Nanobody edits against the VapC toxin of Microcella sp.

The most distinctive residue at this site is an aspartate on a target helix, an acidic group beside a greasy patch of leucine, proline, isoleucine and alanine. It belongs to a type II toxin-antitoxin system VapC family toxin from Microcella sp.; VapC toxins are typically ribonucleases, and the sequence used here may be a single domain. The binder is a nanobody of 115 residues. All structures and binding effects in this document were inferred by computation; none was observed in an experiment.

Target sequence: MRALLDTNTLLWWFQEPSRLTRAQYDTLADERHDIAVSSVSVAEISIKTSIGKLTGAEGITEWIARQGFRELPFANRHALPLADLPLHHRDPFDRMLVAQCIADDLVLITGDRRLSDYAIETIT

Starting nanobody sequence: QVQLVESGGGLVQAGGSLRLSCAASGFTFGNAYAAWYRQAPGKEREWVAAIQGPKAIAKYADSVKGRFTISRDNAKNTVYLQMNSLKPEDTAVYYCYVFKGQPYWGQGTQVTVSA

Residues are numbered sequentially along each chain. The aspartate is Asp84 of the target. In the starting model, three binder residues met it: framework Tyr37, through packing and a hydrogen bond to its backbone; framework Arg45, through a salt bridge; and Tyr97 in CDR3, through packing. Next to it, binder Phe99 filled the greasy patch formed by target Leu80, Pro81, Ile102 and Ala103. On the other side, CDR2 residues Lys55, Ile57 and Lys59 lay along target residues 116 to 121. This nanobody was the first parent sequence, and each step below edited the best design so far.

Step 1 combined Tyr33→Phe + Tyr97→Ser + Phe99→His. In the parent sequence, Tyr33 in CDR1 packed against target Ile102, Tyr97 packed on Asp84, and Phe99 sat in the greasy patch. Computed binding went down sharply, and the parent sequence was kept. The model no longer placed the binder reliably, so no new contacts can be described. Smaller or more polar side chains at 97 and 99 may have weakened the CDR3 packing, but the three edits cannot be separated.

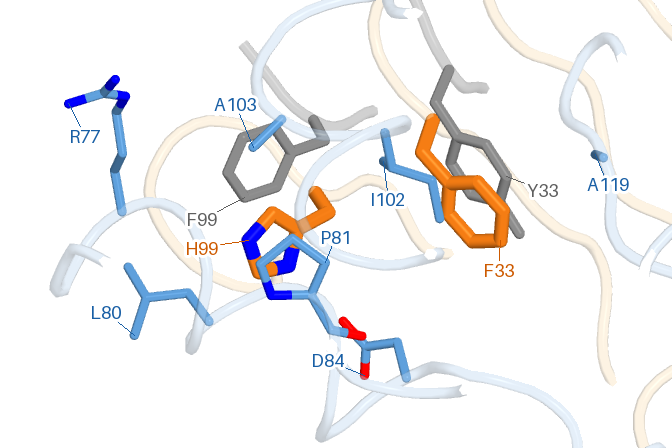
Phe99→His and Tyr33→Phe, with the old side chains in gray, the new ones in orange and target residues Arg77, Leu80, Pro81, Asp84, Ile102, Ala103 and Ala119 in blue. In every panel, a dashed line is a polar contact in that particular model; the discussion ignores those that don't recur across predictions.

Step 2 changed position 33 alone, Tyr33→Glu, replacing the aromatic ring that lay on target Ile102 with a short, negatively charged chain. The edit was predicted to diminish binding greatly, and the parent sequence stayed as it was. Again there was no trustworthy placement to read contacts from. A likely reason is that a charged carboxylate is a poor partner for the greasy Ile102.

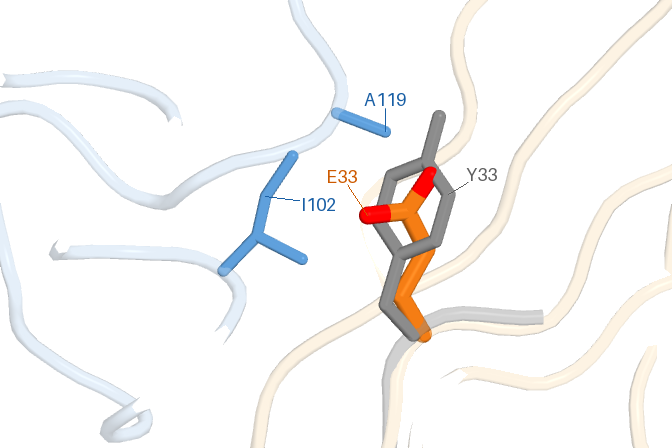
Tyr33→Glu, with the variant laid onto the earlier design's pose near target Ile102 and Ala119.

Step 3 was Ala56→Gly in CDR2. Ala56 had no steady contact with the target, and the edit removed only its methyl group. Computed binding was essentially unchanged, so the parent sequence was retained. Gly56 made no steady contact either, which fits the flat result.

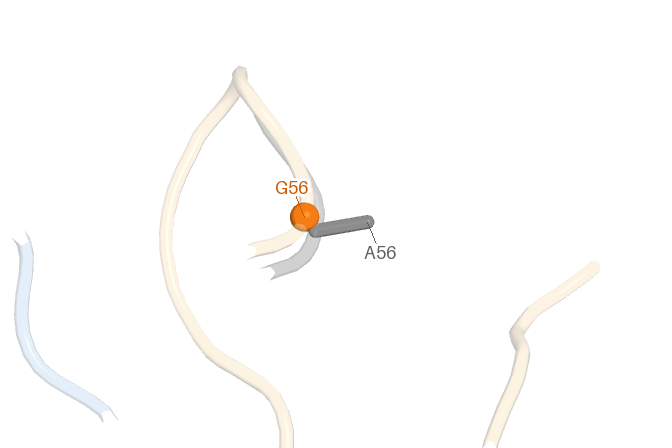
Ala56→Gly, where no target residue is close enough to be drawn.

Step 4 was Ile51→Arg, also in CDR2. Ile51 made only marginal contact with target Ala119, and the edit exchanged a greasy side chain for a long, positively charged one. Computed binding went up, and Arg51 was carried into a new parent sequence. Arg51 itself still only grazed Ala119. Around it, Gln52 gained a backbone-to-backbone hydrogen bond with Ala119 and packing on Ile120, and Ala56 now packed on Ile120. Tyr37 lost its packing on Asp84, Lys55 its salt bridge with Glu121, and Ile57 its packing on Ala119. The benefit may come from this rearrangement, since Arg51 made no strong contact of its own.

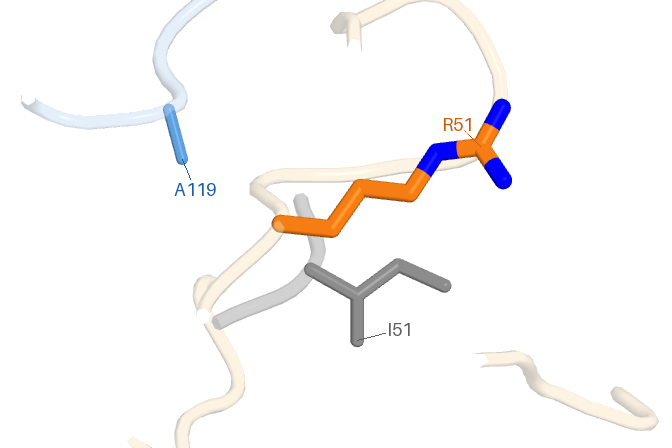
Ile51→Arg, with target Ala119.

Step 5 returned to position 56 with Ala56→Ser. In the new parent sequence, Ala56 packed on target Ile120 and Glu121; serine is close in size but carries a polar hydroxyl. The edit was predicted to diminish binding, and alanine was kept. Ser56 had no steady contact with the target. The lost packing is a plausible cause.

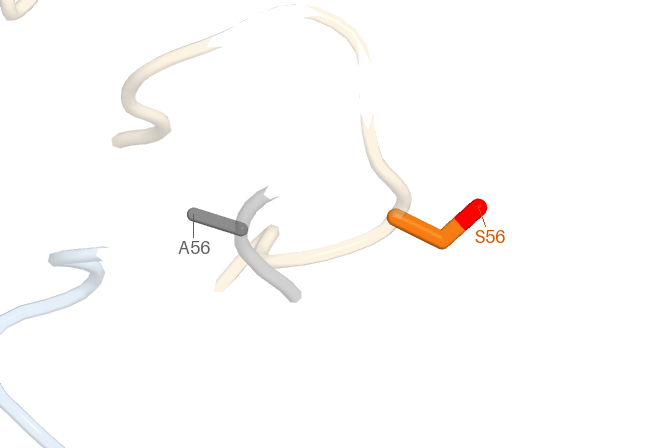
Ala56→Ser, with the old binder laid onto the new pose and no target residue close enough to be drawn.

Step 6 was Phe29→Leu in CDR1, a change from an aromatic to a smaller aliphatic side chain at a position with no steady target contact. Computed binding rose, and Leu29 joined Arg51 in the parent sequence. Leu29 did not touch the target steadily either, so the contacts do not explain the gain.

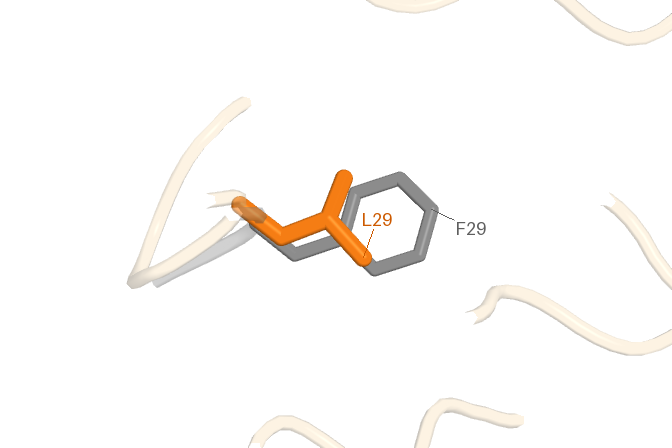
Phe29→Leu, where no target residue is close enough to be drawn.

Step 7 repeated Ala56→Gly, this time in a parent sequence where Ala56 packed on target Ile120 and Glu121. Here the edit was predicted to cut binding heavily, and Ala56 remained. Gly56 made no steady contact, and neighboring Lys55 lost its packing on Glu121. Glycine has no side chain to replace the alanine methyl, which probably matters more once that methyl is in use.

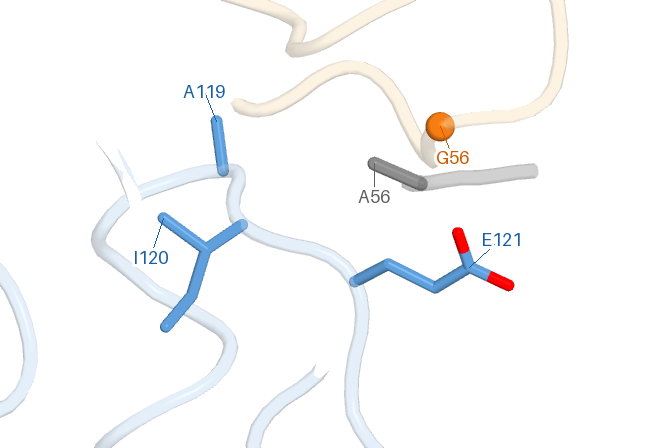
Ala56→Gly, with target Ala119, Ile120 and Glu121.

Step 8 was Ala32→Pro in CDR1, where Ala32 made slight contact with target Asp105. Computed binding went down, and the parent sequence did not change. Pro32 had no steady contact. In CDR2, Lys55 regained a salt bridge with Glu121, and Ile57 packed on Ala119 and Glu121, but Gln52 lost its hydrogen bonds to the backbones of Cys101 and Ala119 and its packing on Ile120. The losses at Gln52 may have outweighed the gains, although the contacts alone do not prove it.

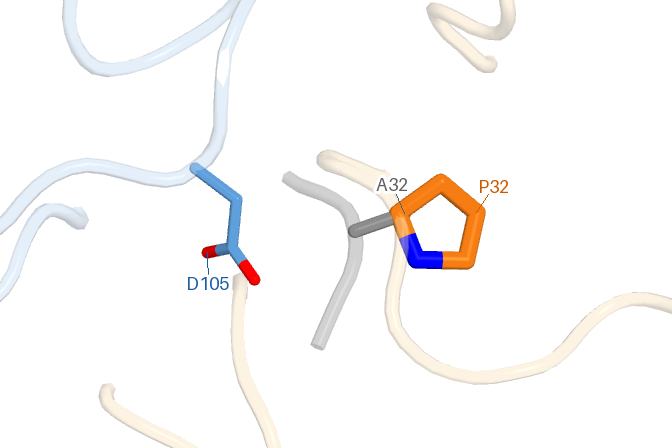
Ala32→Pro, with target Asp105.

Step 9 combined Ala50→Ile + Arg51→Val + Ala56→Tyr, all in CDR2. Ala50 and Arg51 each brushed target Ala119, while Ala56 packed on Ile120 and Glu121. The set was predicted to diminish binding strongly, and none of it was adopted. The binder could not be placed with confidence. Extra bulk at 50 and 56 may have crowded this close-fitting stretch, but the loss of charge at 51 came at the same time.

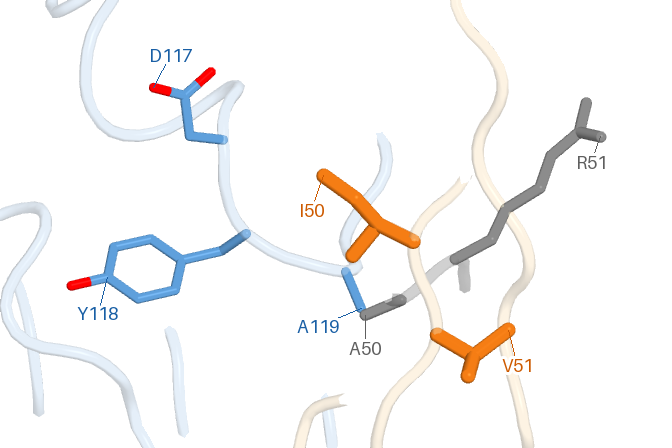
Ala50→Ile and Arg51→Val, with target Asp117, Tyr118 and Ala119.

Step 10 combined Gln52→Asn + Tyr97→Trp + Pro103→Arg. Gln52 was well connected: its side chain formed hydrogen bonds with Asp105 and with the backbones of Cys101 and Ile102, its backbone paired with that of Ala119, and it packed on Ile120. Tyr97 packed on Asp84, and Pro103 in CDR3 packed on Leu80. Computed binding went up, and all three edits entered the parent sequence. Asn52 kept only faint contacts with Ala119, Ile120 and Glu121. Trp97 packed on Pro81 and Asp84 and formed a hydrogen bond with Asp84, while Arg103 packed on Leu80 and formed a salt bridge with Asp84. Elsewhere, Tyr33 gained packing on Ala119 and a hydrogen bond to its backbone, and Pro54 packed on Asp105; Ala56 lost its packing on Ile120 and Glu121, and Lys59 its packing on Ser116. Stronger engagement of Asp84 is a reasonable explanation, but this step cannot divide the credit.

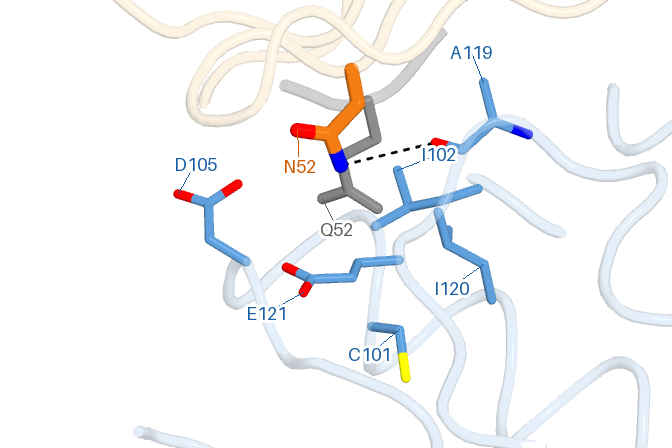
Gln52→Asn, with target Cys101, Ile102, Asp105, Ala119, Ile120 and Glu121.

Step 11 was Asn52→Tyr, putting a large aromatic side chain where asparagine made only faint contacts with target Ala119, Ile120 and Glu121. Computed binding fell by a large margin, and Asn52 stayed. Tyr52 did form a hydrogen bond with Asp105. Meanwhile Tyr33 lost its hydrogen bond to the Ala119 backbone, Pro54 its packing on Asp105, and Lys59 its packing on Tyr118. The bulk of the new ring probably disturbed its neighbors.

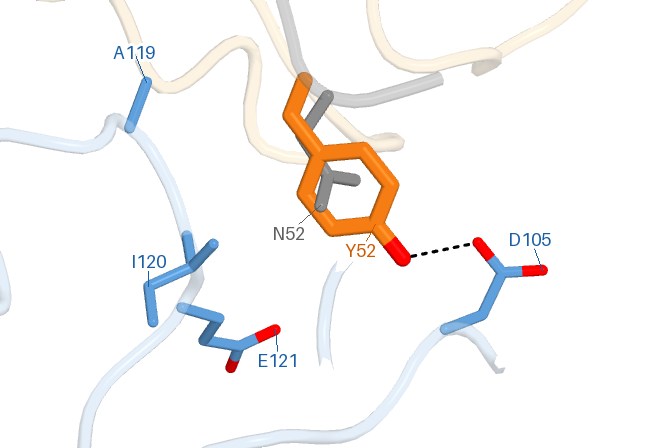
Asn52→Tyr, with target Asp105, Ala119, Ile120 and Glu121.

Step 12 was Trp97→Met, which swapped the indole that packed on target Pro81 and Asp84, and hydrogen-bonded to Asp84, for a flexible, greasy chain. The edit was predicted to diminish binding severely, and Trp97 was retained. No dependable placement emerged. Methionine lacks both the broad aromatic surface and the hydrogen bond, so either loss could contribute.

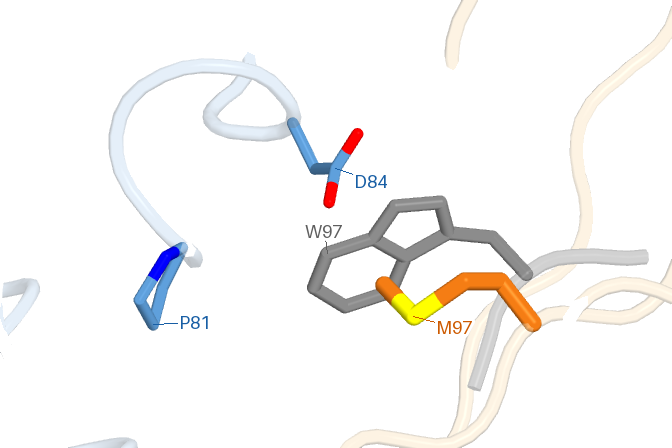
Trp97→Met, with target Pro81 and Asp84.

Step 13 was Arg103→Tyr. Arg103 packed on target Leu80 and formed a salt bridge with Asp84; tyrosine is aromatic and neutral. Computed binding declined, and the parent sequence was left alone. Tyr103 packed on Leu80 and Ala83 but had no salt bridge. The lost charge and the added ring are both possible causes, and this edit does not distinguish them.

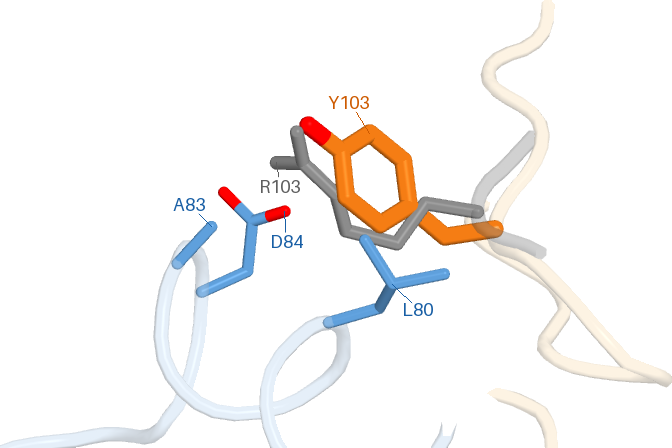
Arg103→Tyr, with target Leu80, Ala83 and Asp84.

Step 14 was Arg103→Val, which also removed the charge that paired with target Asp84 but put a compact, greasy side chain over Leu80. Computed binding held about level, so Arg103 remained in the parent sequence. Val103 still packed on Leu80, and Tyr37 regained its packing on Asp84. Losing the salt bridge is therefore not enough to explain the decline with tyrosine; the size of the tyrosine ring may have mattered more.

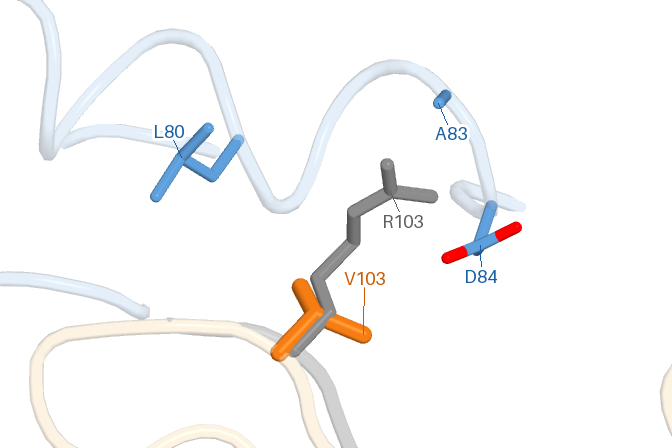
Arg103→Val, with target Leu80, Ala83 and Asp84.

Step 15 combined Tyr33→Leu + Ile57→Val + Lys59→Arg. Tyr33 packed on target Ile102 and Ala119 and formed a hydrogen bond to the Ala119 backbone. Ile57 packed on Ala119 and Glu121. Lys59 packed on Asp117, Tyr118 and Ala119 and formed a hydrogen bond to the Ser116 backbone. Together the edits were predicted to weaken binding drastically, and none was carried forward. No reliable arrangement of the complex was found. Leucine cannot replace the tyrosine hydrogen bond, but the other two edits may have contributed as well.

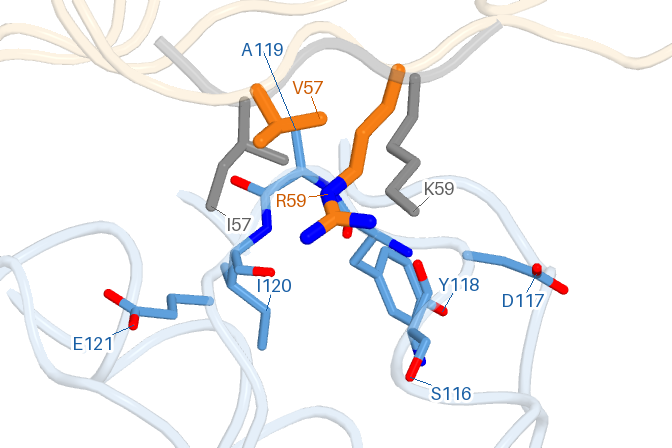
Lys59→Arg and Ile57→Val, with the variant laid onto the earlier design's pose near target Ser116, Asp117, Tyr118, Ala119, Ile120 and Glu121.

Step 16 tested position 59 alone with Lys59→Val, replacing that long, positively charged chain with a short, greasy one. Computed binding dropped a long way, and Lys59 was kept. Val59 still packed on target Asp117 and Ala119 but lost the hydrogen bond to Ser116 and the packing on Tyr118. Tyr33 shifted its hydrogen bond from the Ala119 backbone to that of Tyr118, and Pro54 lost its packing on Asp105. Valine is too short and nonpolar to do the work of lysine, which is the likely reason.

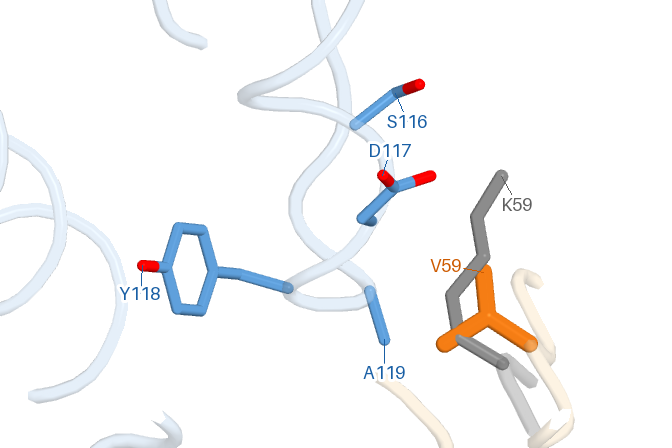
Lys59→Val, with target Ser116, Asp117, Tyr118 and Ala119.

Step 17 was Phe99→Gln. Phe99 packed on target Leu80, Pro81 and Ala103, and glutamine offered a polar amide in place of the ring. The edit was predicted to diminish binding by a wide margin, and Phe99 stayed. The modelled complex was too uncertain to yield contacts. A polar chain probably suits this greasy patch poorly.

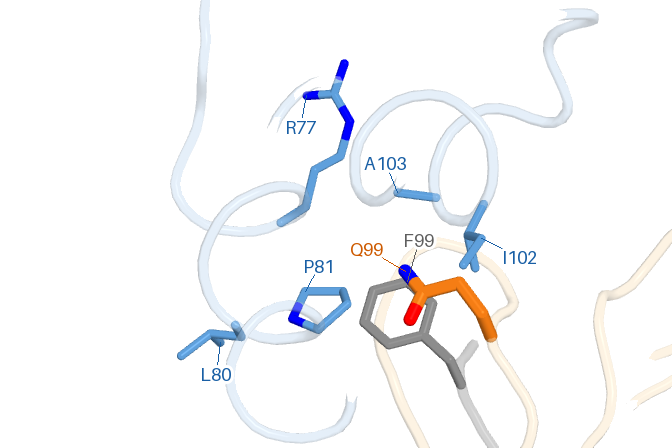
Phe99→Gln, with target Arg77, Leu80, Pro81, Ile102 and Ala103.

Step 18 combined Ala50→Asn + Phe99→Tyr + Gln102→Arg. Ala50 lightly touched target Ala119, Phe99 lay in the greasy patch, and Gln102 in CDR3 lightly touched Leu80. Computed binding went down steeply, and the parent sequence was unchanged. Once more, the placement could not be trusted. Tyrosine keeps the ring but adds a polar hydroxyl, which may be unwelcome here; the changes at 50 and 102 could equally be involved.

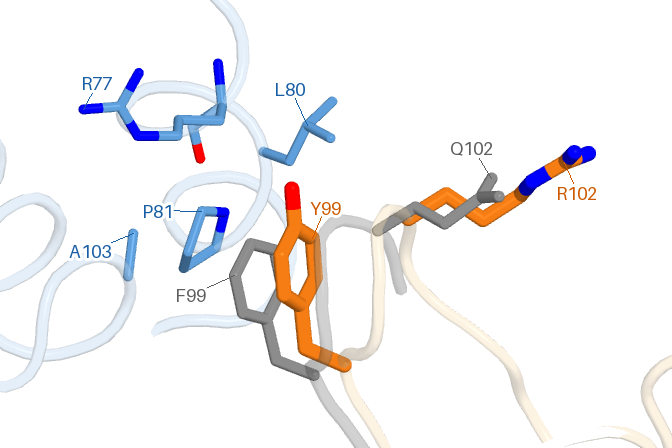
Phe99→Tyr and Gln102→Arg, with the variant laid onto the earlier design's pose near target Arg77, Leu80, Pro81 and Ala103.

Step 19 was Asn52→Lys, which placed a positive charge near target Asp105 and Glu121, where asparagine made only faint contacts. The edit was predicted to diminish binding, and Asn52 was kept. Lys52 nevertheless formed salt bridges with Asp105 and Glu121, packed on both, and made a hydrogen bond to the Leu106 backbone. Tyr33 moved its hydrogen bond from the Ala119 backbone to that of Tyr118 and packed on Tyr118, while Lys59 packed on Ser116. Pro54 lost its packing on Asp105, and Ile57 its packing on Ala119. The new charge pairs apparently did not repay the disturbance around them.

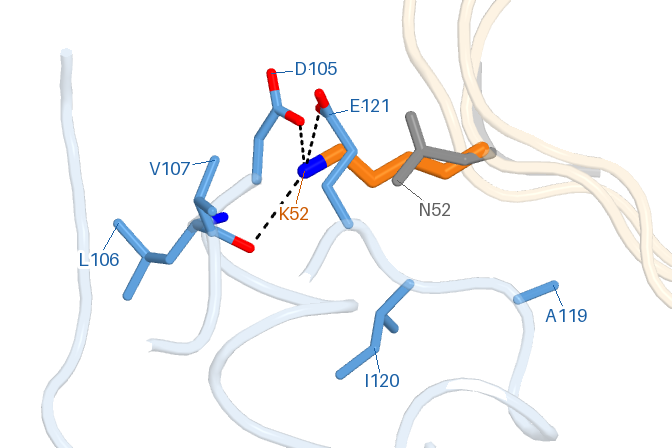
Asn52→Lys, with target Asp105, Leu106, Val107, Ala119, Ile120 and Glu121.

The best design overall was the parent sequence set at step 10. It differs from the starting nanobody by Phe29→Leu + Ile51→Arg + Gln52→Asn + Tyr97→Trp + Pro103→Arg, and its computed binding is far above the starting level.

Final nanobody sequence: QVQLVESGGGLVQAGGSLRLSCAASGFTLGNAYAAWYRQAPGKEREWVAARNGPKAIAKYADSVKGRFTISRDNAKNTVYLQMNSLKPEDTAVYYCWVFKGQRYWGQGTQVTVSA

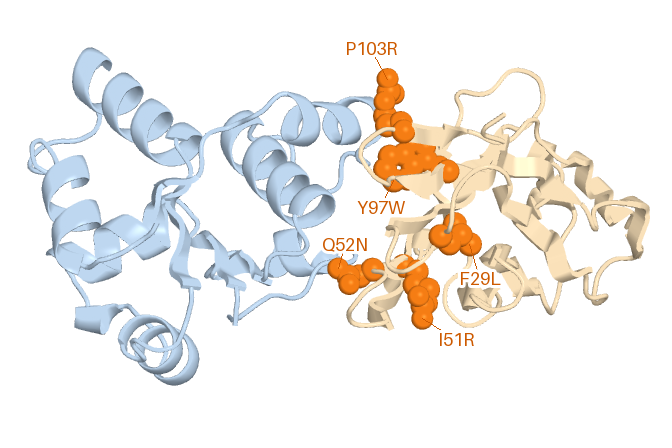
The whole final complex, with the target in pale blue, the binder in pale orange and the side chains that differ from the start shown as orange spheres.

The predictions favor a binder that treats this target as a greasy patch with an acidic edge. Position 99 calls for phenylalanine over Leu80, Pro81 and Ala103: glutamine alone was heavily penalized, while histidine and tyrosine failed only in combinations. Position 97 favors tryptophan, which covers Pro81 and Asp84 and hydrogen-bonds to Asp84; methionine was a poor substitute. At 103, arginine or a compact greasy residue such as valine serves about equally well over Leu80, while tyrosine is less favored.

Along target residues 116 to 121, position 59 needs lysine's long polar chain rather than valine; arginine was not tested alone. Position 33 favors tyrosine, beside Ile102 and Ala119, and glutamate should be avoided. Position 52 favors a small, neutral asparagine over tyrosine or lysine, even though both made new contacts with Asp105. At 56, alanine is the safe choice: glycine was harmless in the starting design but costly after the surrounding contacts changed. Arginine at 51 and leucine at 29 were also favored, for reasons the contacts leave unclear. The broader lesson is to judge an edit by what its neighbors lose as well as by what it gains.